The starting design is a 120-residue nanobody modelled against a CdiI immunity protein domain-containing protein, which it meets with all three CDR loops and part of its framework. All structures and binding effects here are computed, not measured.

Target sequence: MGASIFFRRDETIEKPEDRLTSAFIHSSYWDALGDLLDAVFLPDYPQLHEIIKSEEGEYLKFYSFIELDKADFNHAVKLIRDYIAKQQNPTKWQQMANVVWEDVAKPYIIQDKRYQPD

Starting design: DVQLVESGGGLVQAGGSLRLSCAASGFNYYDLMMYWGRQAPGKGREWVSDIAPSGSYPYYASSVKGRFTISRDNAKNTLYLQMNNLKPEDTALYYCVKVYHVGRKVKVVWGQGTQVTVSS

Predicted starting complex, target first:
Amino acid sequence: MGASIFFRRDETIEKPEDRLTSAFIHSSYWDALGDLLDAVFLPDYPQLHEIIKSEEGEYLKFYSFIELDKADFNHAVKLIRDYIAKQQNPTKWQQMANVVWEDVAKPYIIQDKRYQPD
Amino acid sequence: DVQLVESGGGLVQAGGSLRLSCAASGFNYYDLMMYWGRQAPGKGREWVSDIAPSGSYPYYASSVKGRFTISRDNAKNTLYLQMNNLKPEDTALYYCVKVYHVGRKVKVVWGQGTQVTVSS
């Protein structure tokens, strides 16, 4: 099954090739990212978890950052970044999730109109 | 809103071929993904295949890989499933699914389906 991560379309970018709206990744890497999202959000932020890792998205193999408002988007990004930064000796599974976040997701995030660099 | 109408189903002998179509109509915002699923009588829904909006990155369930081909014609807003070497176990109601967004909301729409029956 194909596996995806969705981001908001930047409506000011006219050229389709320059729009960063969805990323497609290998299913094992998507699963690893899913476990990262669980670890980050389920303890204290189940509302953010439900938006990003919805029941329908798990069934259709997508995670989505589209429905987060600006405050929640930046909060979720910070929580993920801080969680990864605290890993001392990440497992191979955790390393796969970190690769997806840093190499696949981050380019979409830094171009998102909601994004506020710290 | 988006509406999906499948067509191309029917009765076919084992080893035969069919091509399914899923026509998307209505106001169409940003498109994220399209899928084919199927449901045999008395069984749960099974994912069959999906494809990215560009027509790239097709994926298939192991049970259909090498026999089925997903494609899309974005000019016609139509998704296709070419089904070759059909087997009796492929008998099911085949439906398409579209994921898109309207403003800041993600929407999922399901078609009603088209019946495929494969006789031995």

Numbering runs sequentially along each chain, with no antibody scheme. The binder's CDR1 and CDR2 cover the target's strand residues F6 and F24. Binder Y35, V97, V108 and W110 gather around L60 on a target helix, while CDR3 also reaches the target's F62 and its loop residues R8, R9, I66 and E67. Each variant is made from the current lead, initially this design.

The first variant changes V to L at position 108, where the binder's valine rests against target E56 and L60. Predicted affinity falls sharply relative to the current lead. The variant cannot be placed reliably on the target, so its contacts are unknown, but leucine may be too bulky here.

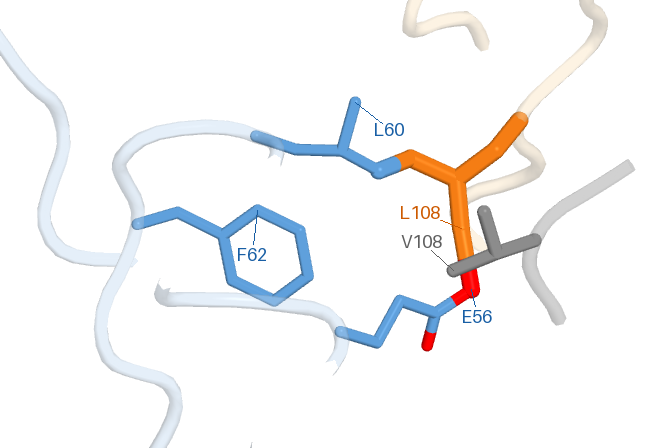
V to L at position 108, with the old side chain in gray, the new one in orange, and target E56, L60 and F62 in blue. Here and below, any dashes link polar atoms that lie close in one sampled model; the description keeps to bonds found in a majority of the models.

Next come Y to W at position 30 and L to V at position 32, CDR1 sites that touch target R9 and F6, respectively. The pair appears to impair modelled binding severely and is dropped. No dependable bound structure emerges, and this variant cannot separate the effects of the two changes.

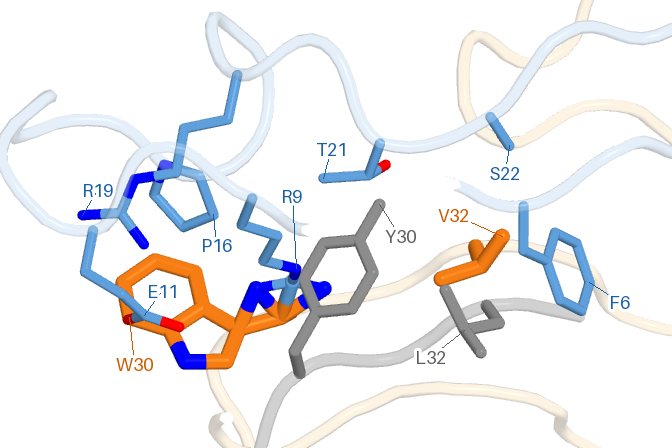
Y to W at position 30 and L to V at position 32, near target F6, R9 and T21.

In CDR3, R to N at position 104 replaces an arginine lying against target R8. With this change, the binder is predicted to grip better, and it becomes the current lead. Asparagine keeps the contact with R8, so the gain probably comes from no longer holding two positive charges together.

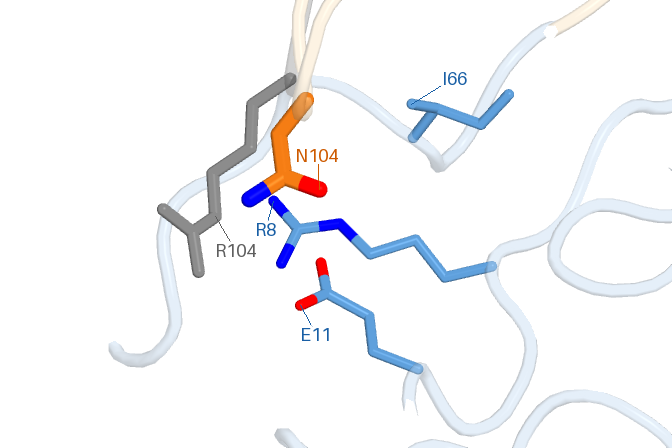
R to N at position 104, beside target R8, E11 and I66.

Another variant pairs Y to M at position 29 with Y to L at position 57, replacing tyrosines that touch target P16 and F24, respectively. The computed verdict is strongly unfavorable, so both tyrosines stay. The binder's placement becomes uncertain; losing either broad aromatic surface could be responsible.

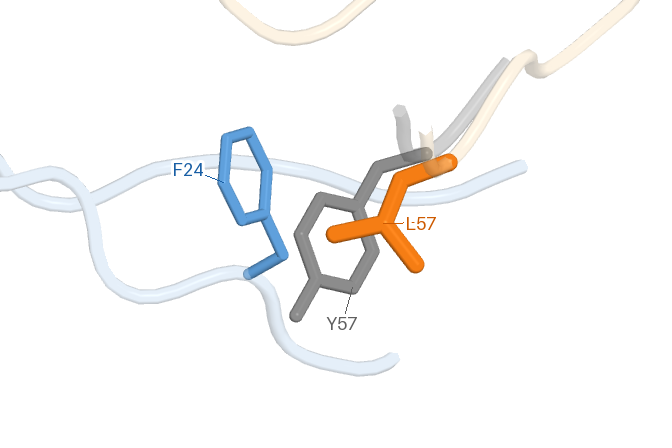
Y to L at position 57 near target F24, with the variant laid onto the earlier design's pose.

A to D at position 52 alters a CDR2 alanine that sits against target F24. Predicted affinity roughly matches that of the current lead, which stays in place. The aspartate makes no lasting target contact, while binder N104 gains a hydrogen bond to target R8. The alanine's contact seems dispensable.

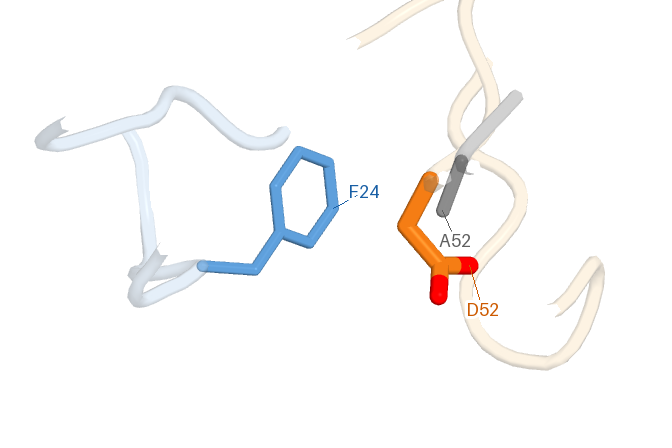
A to D at position 52, beside target F24.

Y to G at position 30 and N to G at position 104 remove two side chains. In the current lead, the tyrosine touches target P16 and R19, and the asparagine touches target R8. Modelled binding is impaired, and the pair is set aside.

Binder G30 has no stable partner, and G104 only grazes target R8, E11, I66 and E67. Binder W110 also loses a hydrogen bond to target E56, though Y35 picks up target M1. Lost packing or floppier loops could explain the decline.

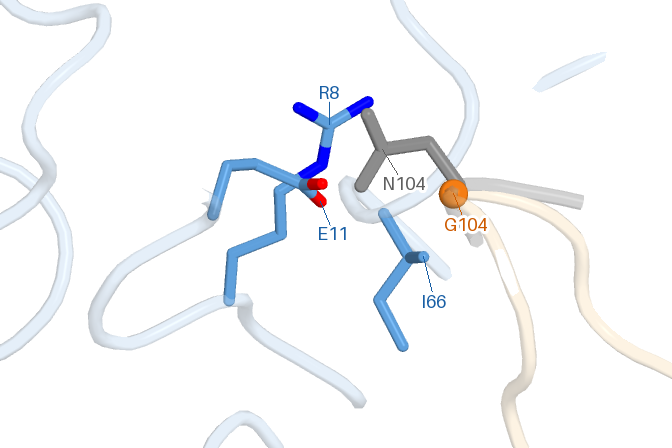
N to G at position 104, near target R8, E11 and I66.

Y to G at position 30 is then combined with K to S at position 105, whose lysine just brushes target E67. This binder is expected to grip about as well as the current lead and does not replace it.

Binder G30 again gives up target P16 and R19, and S105 still brushes E67. Meanwhile, binder N104 gains a hydrogen bond to target R8, and V106 meets target F62. The comparison hints that position 104 drove the previous decline, although neither variant isolates it.

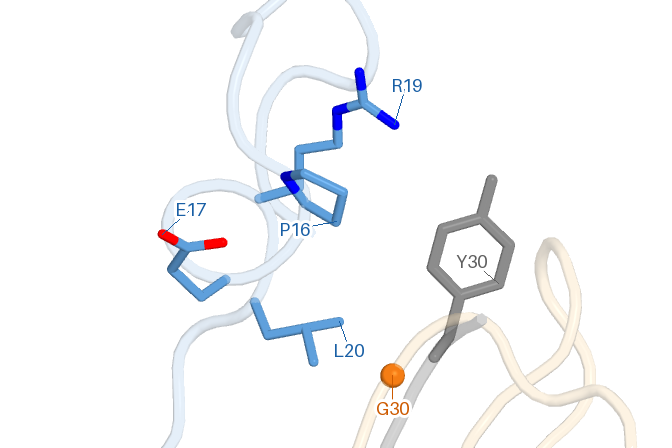
Y to G at position 30, near target P16, E17, R19 and L20.

V to L at position 108 returns, now alongside binder N104, with the valine still touching target E56 and L60. The predicted verdict is strongly unfavorable, and valine stays. Again no convincing complex forms in the model, which suggests a tight space beside the helix.

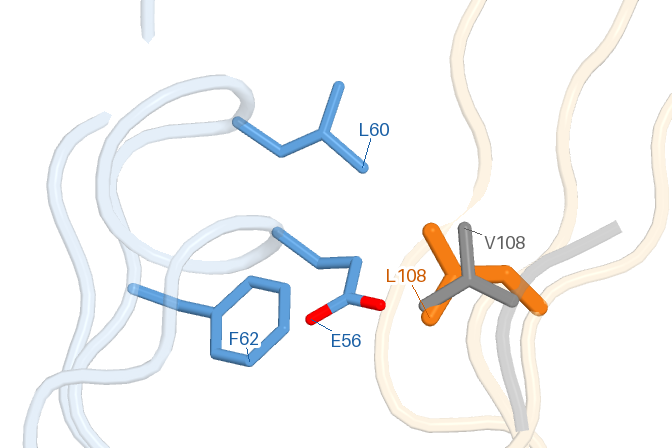
V to L at position 108, beside target E56, L60 and F62.

L to V at position 32, this time alone, shortens a side chain that contacts target F6. Predicted affinity drops steeply, so leucine is retained. Valine still reaches F6, but neighboring binder M33 no longer does, suggesting that leucine helps seat this stretch of CDR1. This change could have been enough to sink the earlier pair that included it.

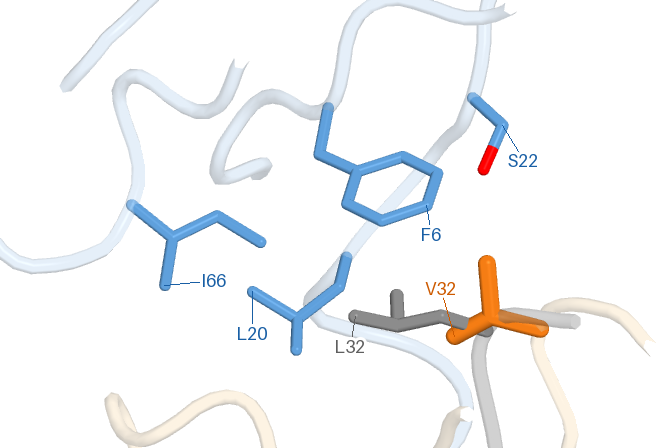
L to V at position 32, near target F6, L20, S22 and I66.

V to G at position 99 removes a CDR3 side chain nestled against target F6 and F62. It appears to impair binding badly in the model and is discarded. There is no trustworthy structure to inspect, but glycine would plausibly leave a gap beside those rings and loosen the loop.

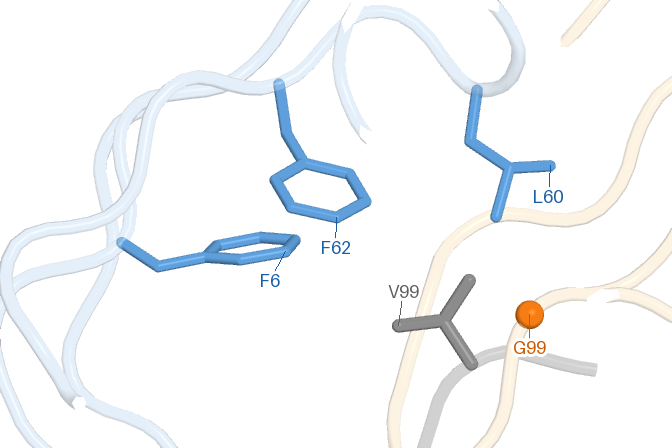
V to G at position 99, near target F6, L60 and F62.

Further along CDR3, H to L at position 101 replaces a histidine touching target L20. With leucine, the binder is predicted to grip far better and becomes the current lead.

Binder L101 lies against target R9 and I66, where a nonpolar side chain probably suits both the isoleucine and the arginine's hydrocarbon stem. Other shifts may contribute. Binder D50 gains a hydrogen bond to the backbone of target G2, and binder K105 forms a salt bridge with target E67. Binder Y30 trades target P16 for T21, and V99 lets go of target F6.

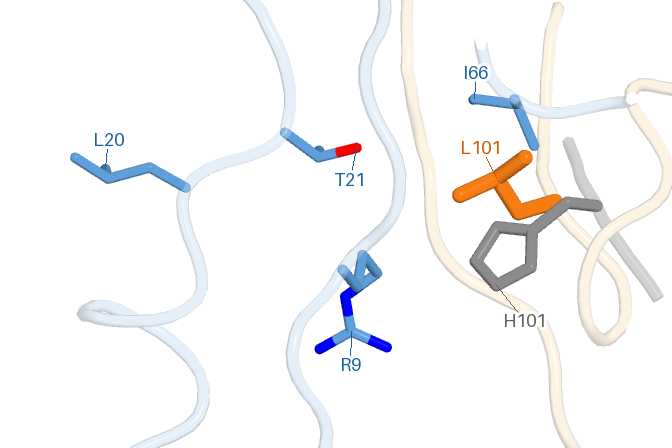
H to L at position 101, among target R9, L20, T21 and I66.

V to K at position 99 puts a long, charged side chain where valine now touches target F62. The computed verdict is heavily unfavorable, and valine remains. The binding arrangement is unresolved, but burying a charge here is likely costly. Together with the glycine result, this points to a need for compact, nonpolar bulk.

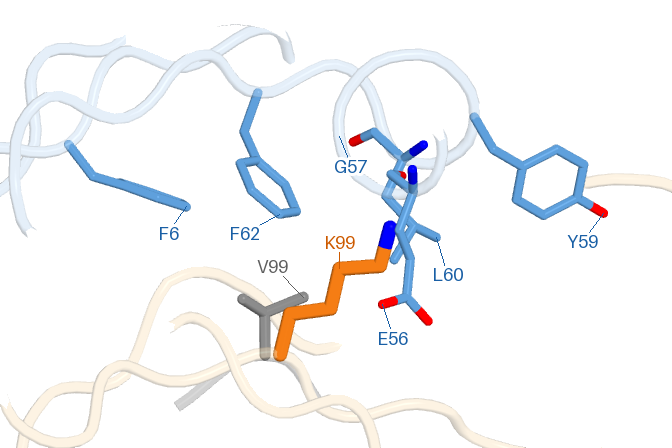
V to K at position 99, laid onto the earlier design's pose near target F6, E56, L60 and F62.

Y to F at position 30 takes the hydroxyl off a ring that contacts target R9 and T21. Predicted affinity decreases, so tyrosine is kept.

Phenylalanine preserves both contacts. Elsewhere, the binder loses its hydrogen bond to target G2 and its salt bridge to target E67, while binder Y95 gains a hydrogen bond to target Y59 and W110 meets target L60. The hydroxyl may help in this lead, but glycine was tolerated here in an earlier pair, so the contacts offer no simple explanation.

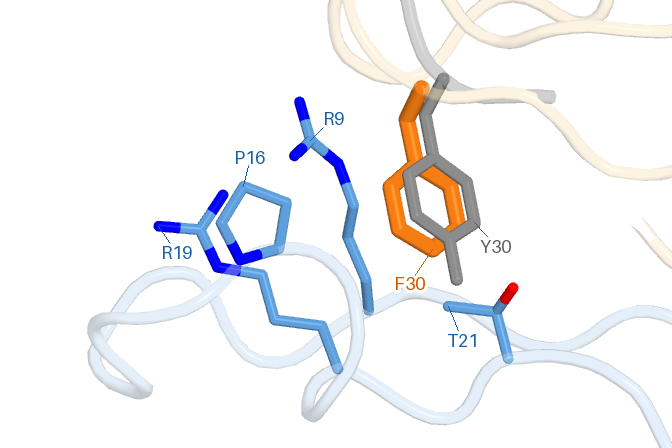
Y to F at position 30, near target R9, P16, R19 and T21.

A to D at position 52 now comes with P to I at position 58. The alanine touches target F24, while the proline has no consistent target contact. The pair appears to enhance modelled binding, and both changes enter the current lead.

Binder D52 sits against F24 and I58 has no regular partner, so the contacts do not explain the gain. Aspartate alone was neutral in an earlier lead, which leaves open whether isoleucine, the combination or the new background matters.

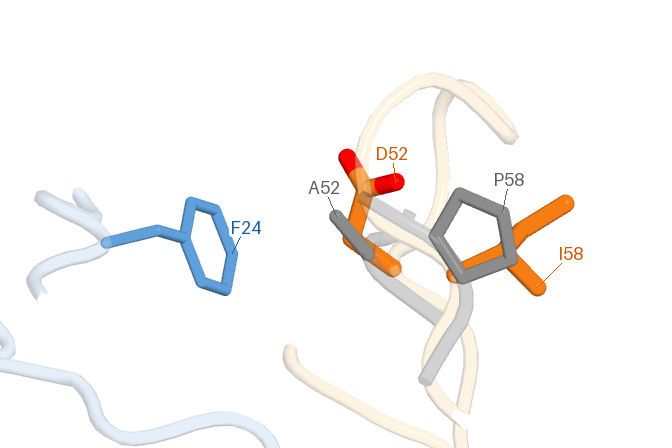
A to D at position 52 and P to I at position 58, with target F24.

V to L at position 97 and K to Y at position 105 replace a valine resting on target L60 and a lysine that now only skims target E67. This binder is expected to grip worse and is not carried forward. Both new residues make only glancing contact with those same partners, and binder L101 loses target R9. Larger side chains may displace CDR3, though neither change can be singled out.

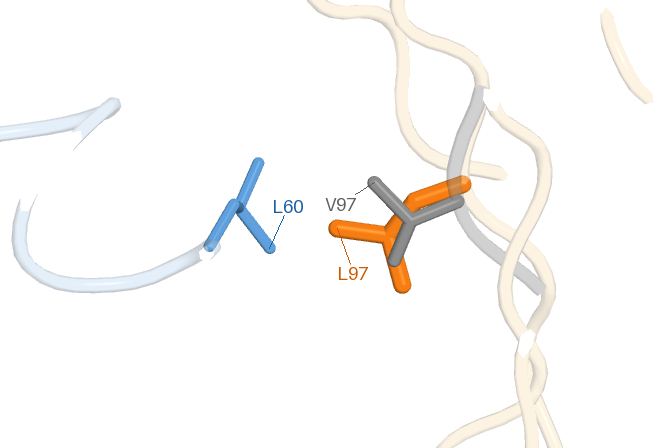
V to L at position 97, beside target L60.

Y to L at position 35 replaces a tyrosine that leans on target L60 and hydrogen-bonds to its backbone. The predicted verdict is strongly unfavorable, and the current lead stands. Leucine scarcely reaches L60 and cannot make that bond. Binder M33 also loses target F24, and D50 its bond to target G2, suggesting that the tyrosine steadies the wider interface.

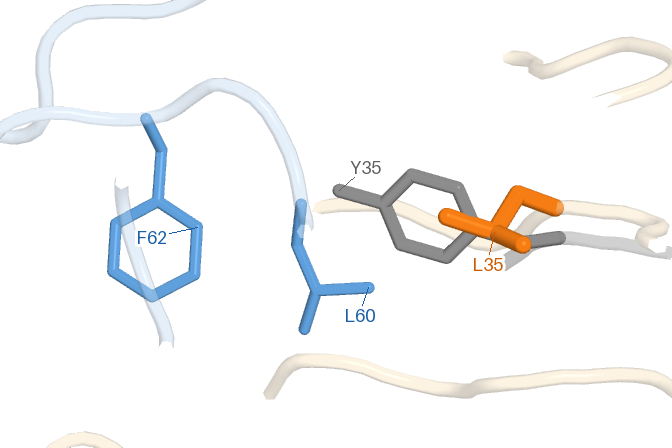
Y to L at position 35, near target L60 and F62.

The best design overall carries R to N at position 104, H to L at position 101, A to D at position 52 and P to I at position 58. It is predicted to bind far better than the start, with a confidently modelled interface.

Final design: DVQLVESGGGLVQAGGSLRLSCAASGFNYYDLMMYWGRQAPGKGREWVSDIDPSGSYIYYASSVKGRFTISRDNAKNTLYLQMNNLKPEDTALYYCVKVYLVGNKVKVVWGQGTQVTVSS

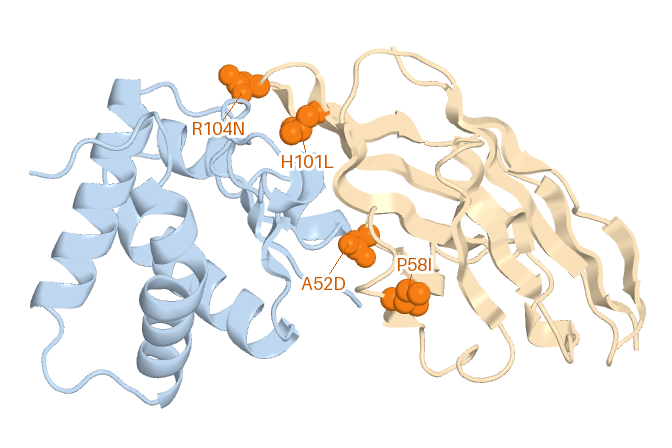
The whole final complex, with the target in pale blue, the binder in pale orange and the side chains that differ from the start as orange spheres.

For this target, the predictions favor a closely fitted, mostly nonpolar center. Around target L60 and F62, that means compact valines at binder positions 97, 99 and 108, plus Y35 with its hydrogen bond to the target backbone. Binder L32 covers target F6, while M33, D52 and Y57 surround target F24. Binder W47, D50, Y59, V106 and W110 also line the interface, though no variant tests them.

Toward the target's loops, the predictions favor leucine at binder position 101 against target R9 and I66, neutral asparagine at 104 beside target R8, and tyrosine at 30, which hydrogen-bonds to target R9 in the final model. The pairing of binder D52 and I58 is also favored, for unclear reasons. On the binder, the predictions argue against a positive charge at 104, extra bulk at 108, glycine or lysine at 99, a shorter side chain at 32, and giving up the tyrosine at 35.